Shaping a minibinder against an AcrR-family regulator

The starting design is an 89-residue minibinder that lays its second and fourth helices against a largely helical patch on an AcrR-family DNA-binding transcriptional regulator from Tindallia, possibly just one domain of it. All structures and binding effects here are predicted by computation, and none has been measured.

Target: MDAVAQEAEISKGGLLHYFKSKEALVKAMVEYTSESYREGVEQRVAHEELEKGMWTRSLIAETFEQAYDEEELNASFLMAVAMKPELLEPIKNAYKHWQQKIEKDGLDPIEASILRLAIDGLWMNKLMGLYQFDESLLHHVYERMIQKTMMMKPAIEEKKEEETKDE

Starting binder: MSRRRRRRRGSSAGSSGIDSILSRMVQEVLIILTKFFDGEMDDEDERILRSLLPEVEDLLEEAREKGSERHVELLEILLDVIKSLLASR

Predicted structure:
């Protein structure tokens, strides 16, 4: 028992309640953020006209939109890591789900995964405040990533070598 | 040729503006919660919580009317924490 508990007359029950409240709020914020991101991606996919790459493009677009929203810096993620890594479980489940989607997106899954890793890096950079990218540069990076999903060849071999002779 | 029947059951109002508001409220409450643990919660922190309380209650009522489950879940926890902190005074 530390000096804070004695000075404030905080019982062991009071300390336990405080800790559970902090954990609950951090967990709730992690869950809220994960669900908000998922909803944004799904809405973008629903409005995609081109099926090929629609999940990859939607993930890119949603991540960049959230990166521009400076108010979405979420200290709760950092607190979850420091307190209890299990609080990140909804995010881990979402990452598995997104990886499965982009691997079946009709793009080269290696190239799509490179793009996914890049947006993960952008998100982590913003979350931890490691580097402040110039907005013009980020816009051009975004445009290039989107363009790649439009021009990328599928990895699927085209086993169309029919015996058709050209005529 | 599958024709999509659009379900009109829209989520009519989930705005990204509310996401920013909720994030700021959560951060502010977390700061005060930490101060409470350190024995440093003061009258100004209490005033902040009292001003947040009706805002959270209004947002929660609105979220319930719109059926926004993710907003309801977060707001209920936020409200419980605010009330617990205020009850500690």

In the middle of the interface, binder Val26, Val29, Leu30, Ile77 and Leu78 gather around target Leu25. At one end, binder Asp19, Leu22, His71 and Leu74 meet target Tyr32. At the other, binder Leu33, Phe36 and Phe37 cover target Tyr18. Each step mutates the best design so far and is compared with it.

The first step is S23N. Binder Ser23, on helix 2, only grazes target Met29 and Leu73. The variant scores above the starting design, and the mutation is kept. In a shifted pose, Asn23 packs against both residues and hydrogen-bonds to the backbone of target Leu73. The longer amide side chain probably reaches a target loop that serine is too short to engage.

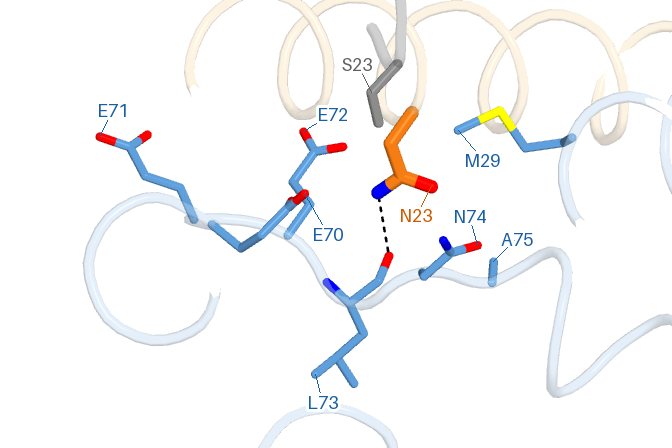
S23N near target Met29, Leu73 and Asn74, with the old side chain in gray, the new one in orange and target residues in blue. Here and below, any dashes link polar atoms that lie close in one sampled model; the text goes by what most predictions agree on, which may be fewer bonds.

Next comes Q27E + L30E, on the same helix. Binder Gln27 rests on target Ala75, and Leu30 sits among target Lys22, Leu25, Val26 and Met79. Predicted binding is far weaker, and no reliable pose emerges. Burying a carboxylate among mostly nonpolar groups is costly, which makes L30E the likelier cause, though the two mutations are not separated.

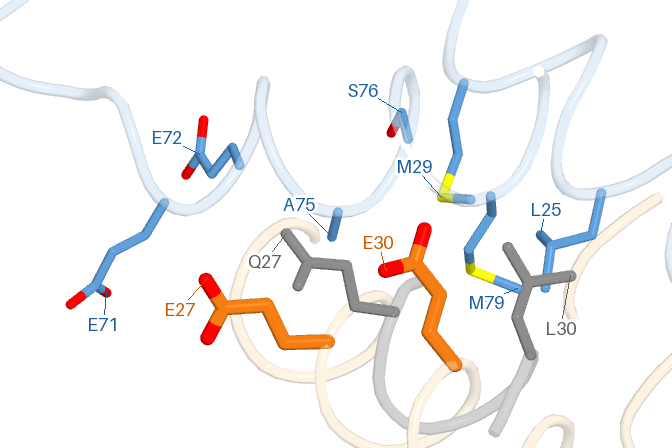
Q27E + L30E with target Leu25, Met29, Ala75 and Met79.

In I18S + V26L, binder Ile18 just brushes target Tyr32, while Val26 packs against target Leu25 and Met29. The pair scores far below the best design so far and cannot be placed with confidence. Leucine may crowd a space that fits valine, or serine may weaken the binder's own packing.

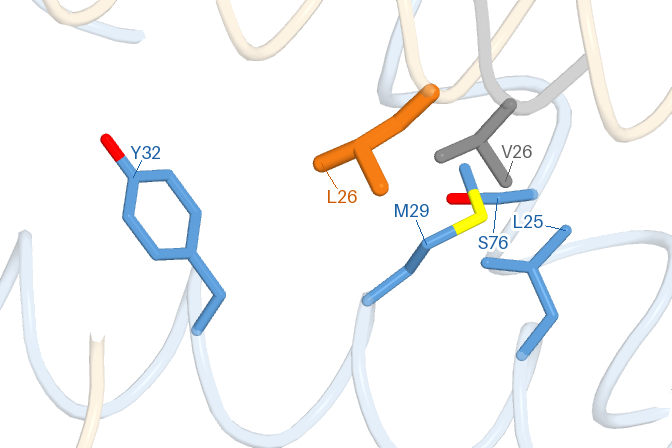
V26L with target Leu25, Met29 and Tyr32.

H71R + L86I moves to helix 4. Binder His71 packs on target Tyr32 and hydrogen-bonds to it, whereas Leu86 has no lasting contact with the target. The modelled interface improves, and both mutations are carried forward. The pose shifts, Arg71 makes the same kinds of contact as histidine, and Ile86 stays off the target, so the contacts do not explain the gain.

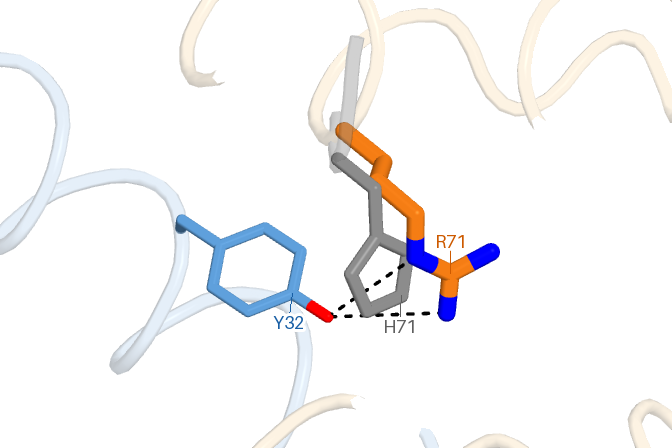
H71R beside target Tyr32.

S88F replaces a serine near the end of binder helix 4 that lightly touches target Tyr18. This variant is predicted to bind more weakly. Phe88 finds no stable partner on the target, so it seems to add a hydrophobic ring with nothing there to bury it.

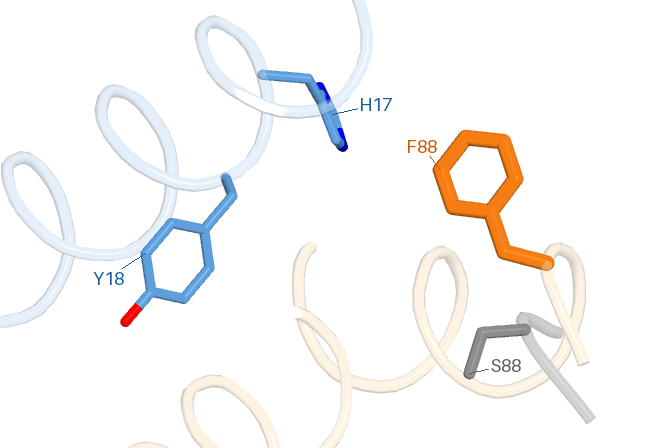
S88F with target His17 and Tyr18.

L30M changes a binder leucine that now lies against target Leu25, Val26 and Met79. The modelled interface deteriorates sharply. Met30 touches target Lys22, Leu25 and Met79 but loses Val26, and as the pose shifts, binder Arg24 leaves target Glu72. Being hydrophobic is apparently not enough here: the site seems to prefer the compact, branched shape of leucine.

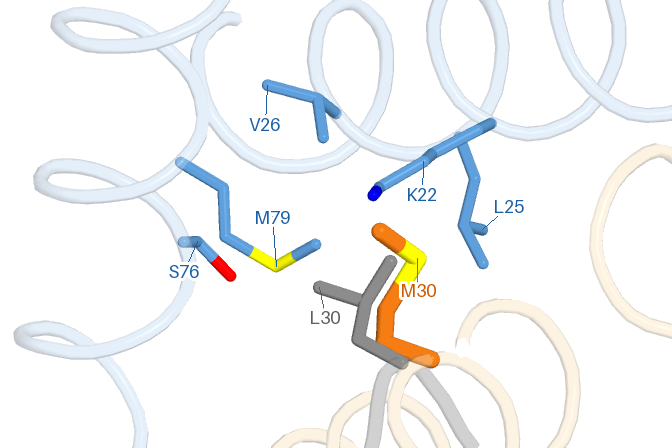
L30M among target Lys22, Leu25, Val26 and Met79.

The next step is D19E + R70L. Binder Asp19 packs on target Tyr32 and hydrogen-bonds to Tyr32 and Ser36, while Arg70 packs on Tyr32 and forms a salt bridge with target Glu31. The result scores far below the best design so far. Binder Glu19 keeps only the bond to Ser36, and Leu70 lies on target Tyr32 and Glu35 with no charge to offer. In the shifted pose, binder Asn23, Arg24 and Phe36 also lose contacts. Either lost polar interaction could contribute.

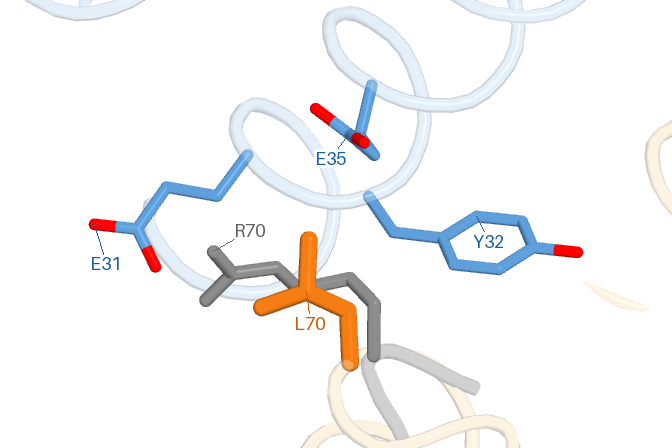
R70L with target Glu31, Tyr32 and Glu35, the old binder laid onto the new pose.

R8K + L78F pairs a loop mutation with one in helix 4. Binder Arg8 is near the like-charged target Arg44, and Leu78 packs on target Leu25. Predicted binding falls steeply, leaving no dependable pose. Lysine preserves the charge, so suspicion rests mainly on the phenylalanine, which may not fit beside target Leu25.

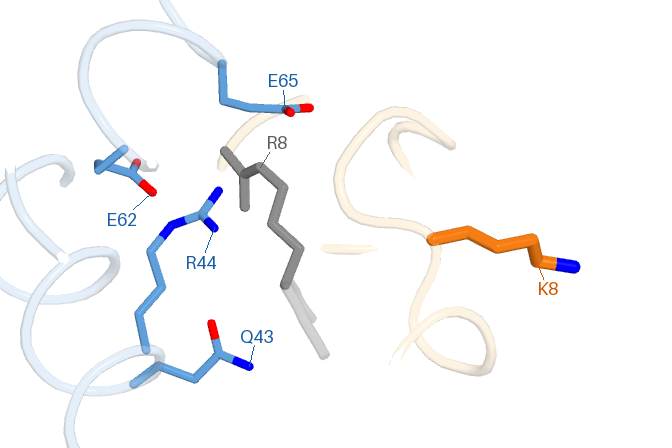
R8K with target Gln43, Arg44, Glu62 and Glu65, the variant laid onto the earlier design's pose.

L74Y + L78V alters two binder leucines a helical turn apart. Leu74 lies across target Ala28, Met29 and Tyr32, and Leu78 meets target Leu25. The variant is predicted to bind far more weakly, and its placement is uncertain. Tyrosine could overfill one space while valine leaves a gap in the other.

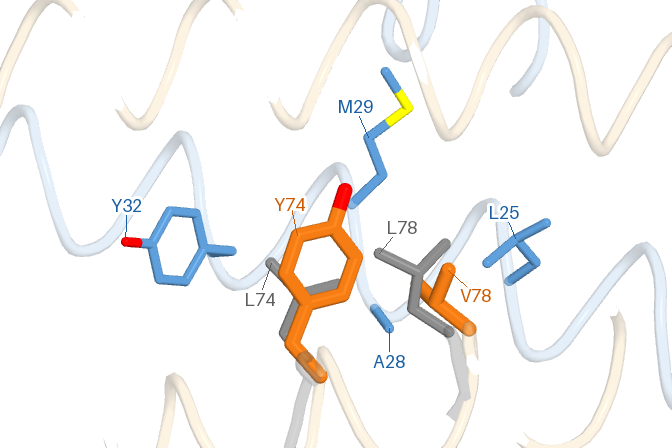
L74Y + L78V with target Leu25, Ala28, Met29 and Tyr32.

In N23H + L78F, binder Asn23 starts out packed on target Met29 and hydrogen-bonded to target Asn74, with binder Leu78 still against target Leu25. This pair also scores far lower and yields no trustworthy pose. Histidine may disturb the loop contact, but L78F has now accompanied a large loss with two different partners, which strengthens the case against it.

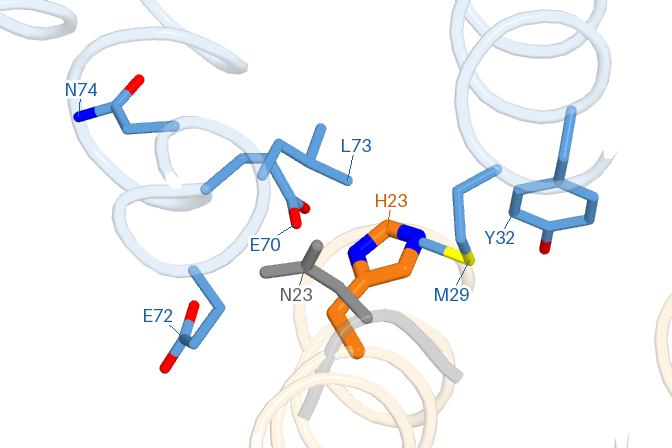
N23H with target Met29, Glu72, Leu73 and Asn74.

F36A + E73R acts at opposite ends of the interface. Binder Phe36 packs on target Ile10 and Tyr18, and binder Glu73 sits near the similarly negative target Glu31. The variant is predicted to bind more tightly and becomes the best design so far. Ala36 still touches Tyr18, and Arg73 has no consistent target contact. As the pose shifts, binder Asn23 bonds to the backbone of target Glu72 and binder Leu33 reaches target Ser21, although binder Arg71 and Ser84 lose hydrogen bonds to target Tyr32 and Tyr18, respectively. Relief of charge repulsion, easier seating without the ring, or both may be responsible.

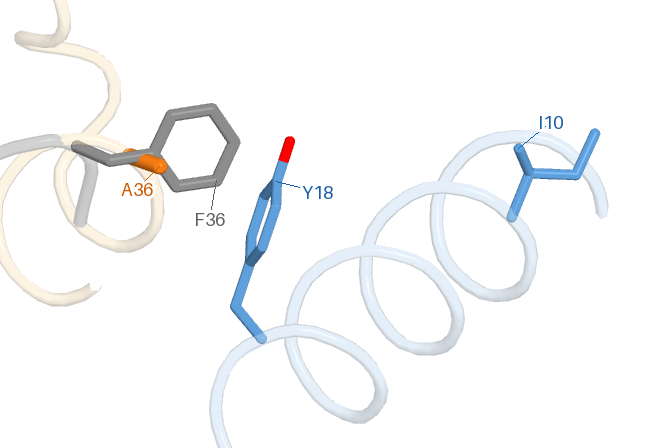
F36A with target Ile10 and Tyr18.

R3Q + R70N removes two binder arginines. Arg3, in helix 1, makes no regular target contact, and Arg70 now packs on target Tyr32 and Glu35. The variant scores about level with the best design so far and is not adopted. Gln3 stays clear of the target, Asn70 touches only Glu35, and binder Arg71 regains its hydrogen bond to Tyr32, perhaps compensating. Position 70 evidently can do without a charge in this setting.

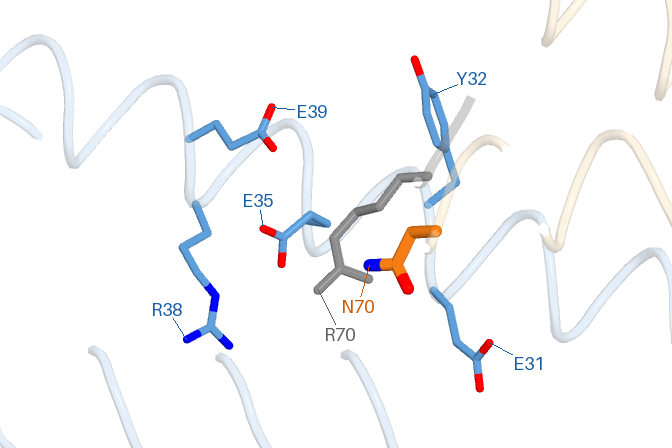
R70N with target Glu31, Tyr32, Glu35 and Glu39.

L30F + L78N returns to the middle, where binder Leu30 contacts target Lys22, Leu25, Val26 and Met79, and binder Leu78 contacts Leu25. The modelled interface deteriorates badly, and the binder takes a different pose. Phe30 touches target Leu25, Val26, Met29, Ser76 and Met79, while Asn78 comes away from the target. A wider spread of contacts need not mean a better fit: the ring may displace the helix, and asparagine is a poor substitute in nonpolar packing.

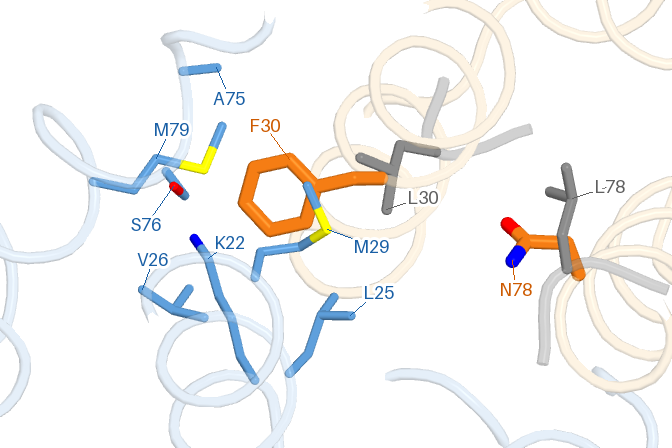
L30F + L78N with target Leu25, Val26, Met29 and Met79.

With L33N + R71W, the binder gives up a leucine lying on target Tyr18, Ser21 and Lys22 and an arginine lying on target Tyr32. Predicted binding is much weaker, with no credible pose. Asparagine is short and unfavorable in helices, and tryptophan may be too bulky beside Tyr32, but their effects cannot be told apart.

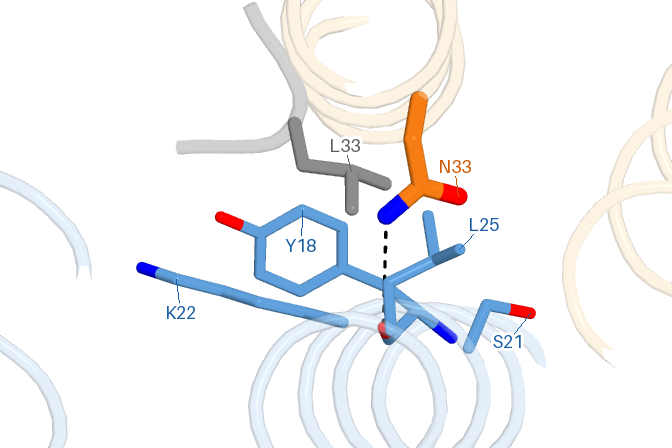
L33N with target Tyr18, Ser21 and Lys22.

A13M + L33E changes that same leucine, along with a binder loop alanine that has no settled contact with the target. Predicted binding is essentially unchanged, and neither mutation is kept. Met13 remains off the target. Binder Glu33 hydrogen-bonds to target Ser21 and packs on Lys22 but leaves Tyr18, and binder Ser84 loses its bond to target His17. This partly polar site seems able to trade nonpolar packing for a hydrogen bond.

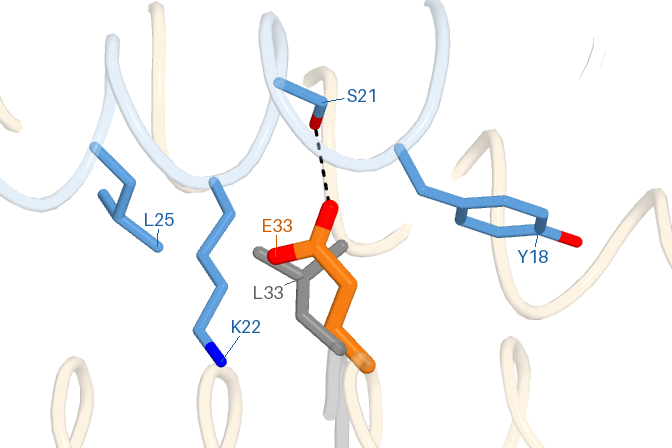
L33E with target Tyr18, Ser21 and Lys22.

R70K exchanges one positive side chain for another where binder Arg70 rests on target Tyr32 and Glu35. It scores about the same, so the best design so far stands. Lys70 packs on the same residues, suggesting that the two side chains do much the same job. With a shift in pose, binder Ser20 meets target Glu71, and binder Arg71 hydrogen-bonds to target Tyr32.

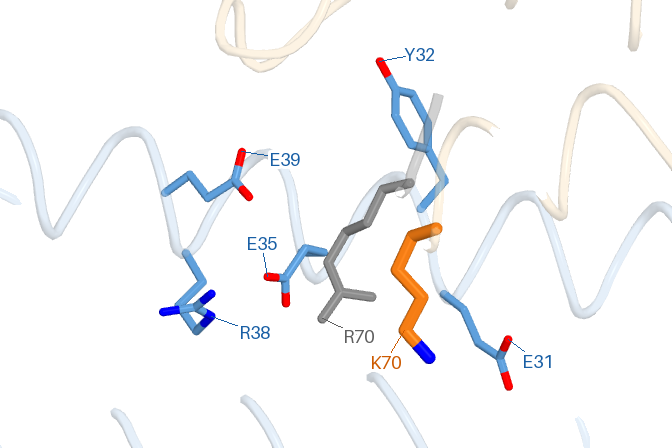
R70K with target Tyr32, Glu35 and Glu39.

L33M + A36H involves binder Leu33, on target Tyr18, Ser21 and Lys22, and binder Ala36, also on Tyr18. The pair scores below the best design so far. Met33 retains the leucine's partners, but His36 leaves Tyr18 and only skims target Gln6. The pose shifts, and binder Asn23, Val29 and Thr34 lose contacts with target Glu72, Leu25 and Lys22, respectively. A ring at position 36 may unseat helix 2, though methionine could share the blame.

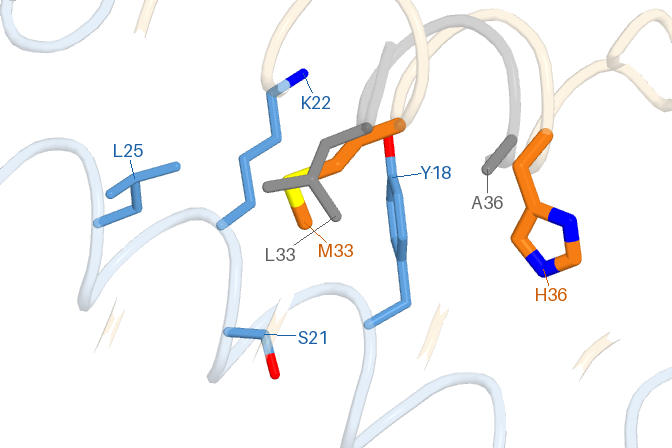
L33M + A36H with target Tyr18, Ser21, Lys22 and Leu25.

In F37A + R70K, binder Phe37 packs on target Leu15 and Tyr18, and binder Arg70 on target Tyr32 and Glu35. The modelled interface improves, and both mutations are kept. In the shifted pose, Ala37 still touches Tyr18, while Lys70 holds its predecessor's contacts and adds a salt bridge to target Glu39. Since R70K alone made little difference in this same background, the gain appears to need F37A, by itself or together with the lysine. Removing the ring may let the binder settle where that salt bridge can form.

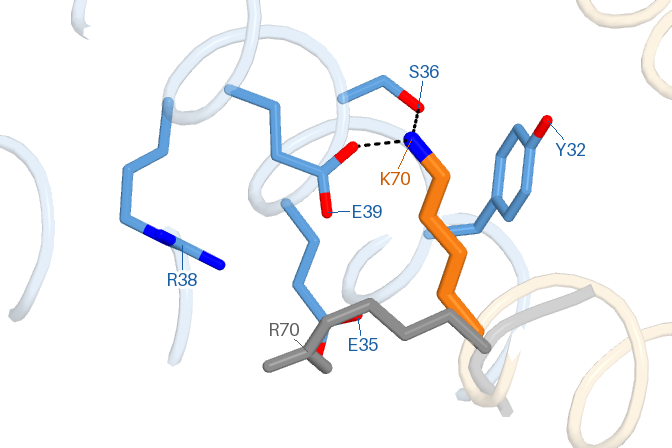
R70K with target Tyr32, Glu35 and Glu39.

This last variant is the best design overall, carrying S23N + F36A + F37A + R70K + H71R + E73R + L86I. It scores far above the starting design, and its interface is predicted with confidence.

Final binder: MSRRRRRRRGSSAGSSGIDSILNRMVQEVLIILTKAADGEMDDEDERILRSLLPEVEDLLEEAREKGSEKRVRLLEILLDVIKSLIASR

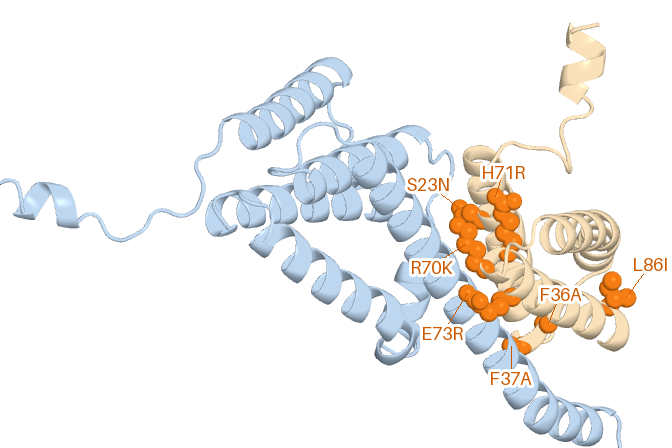
The whole final complex, with the target in pale blue, the binder in pale orange and side chains that differ from the start as orange spheres.

The predictions favor a closely fitted aliphatic center against target Leu25, Val26, Ala28, Met29 and Met79. Binder Val26, Leu30, Leu74 and Leu78 supply it, supported by Val29 and Ile77. Every variant that altered one of the first four scored far lower, although only position 30 was tested alone. Aromatic rings, polar groups and even modest changes of shape are best avoided there.

Around target Tyr32, the favored design keeps binder Asp19, Leu22 and Arg71, with Asn23 nearby reaching the target loop at Leu73 and Asn74. The adjacent acidic surface appears to suit positive side chains better than glutamate: in the final model, binder Lys70 pairs with target Glu39 and binder Arg73 with target Glu35, though position 70 also tolerated asparagine.

Near target Tyr18, the predictions favor alanine over rings at binder positions 36 and 37, on the evidence of paired mutations, and disfavor phenylalanine at 88. Position 33 accepts leucine or glutamate, and binder Thr34 and Ser84 add hydrogen bonds to target Lys22 and His17. In these models, the target wants snug nonpolar packing in the middle, little added bulk at the Tyr18 end, and complementary polar groups around the rim.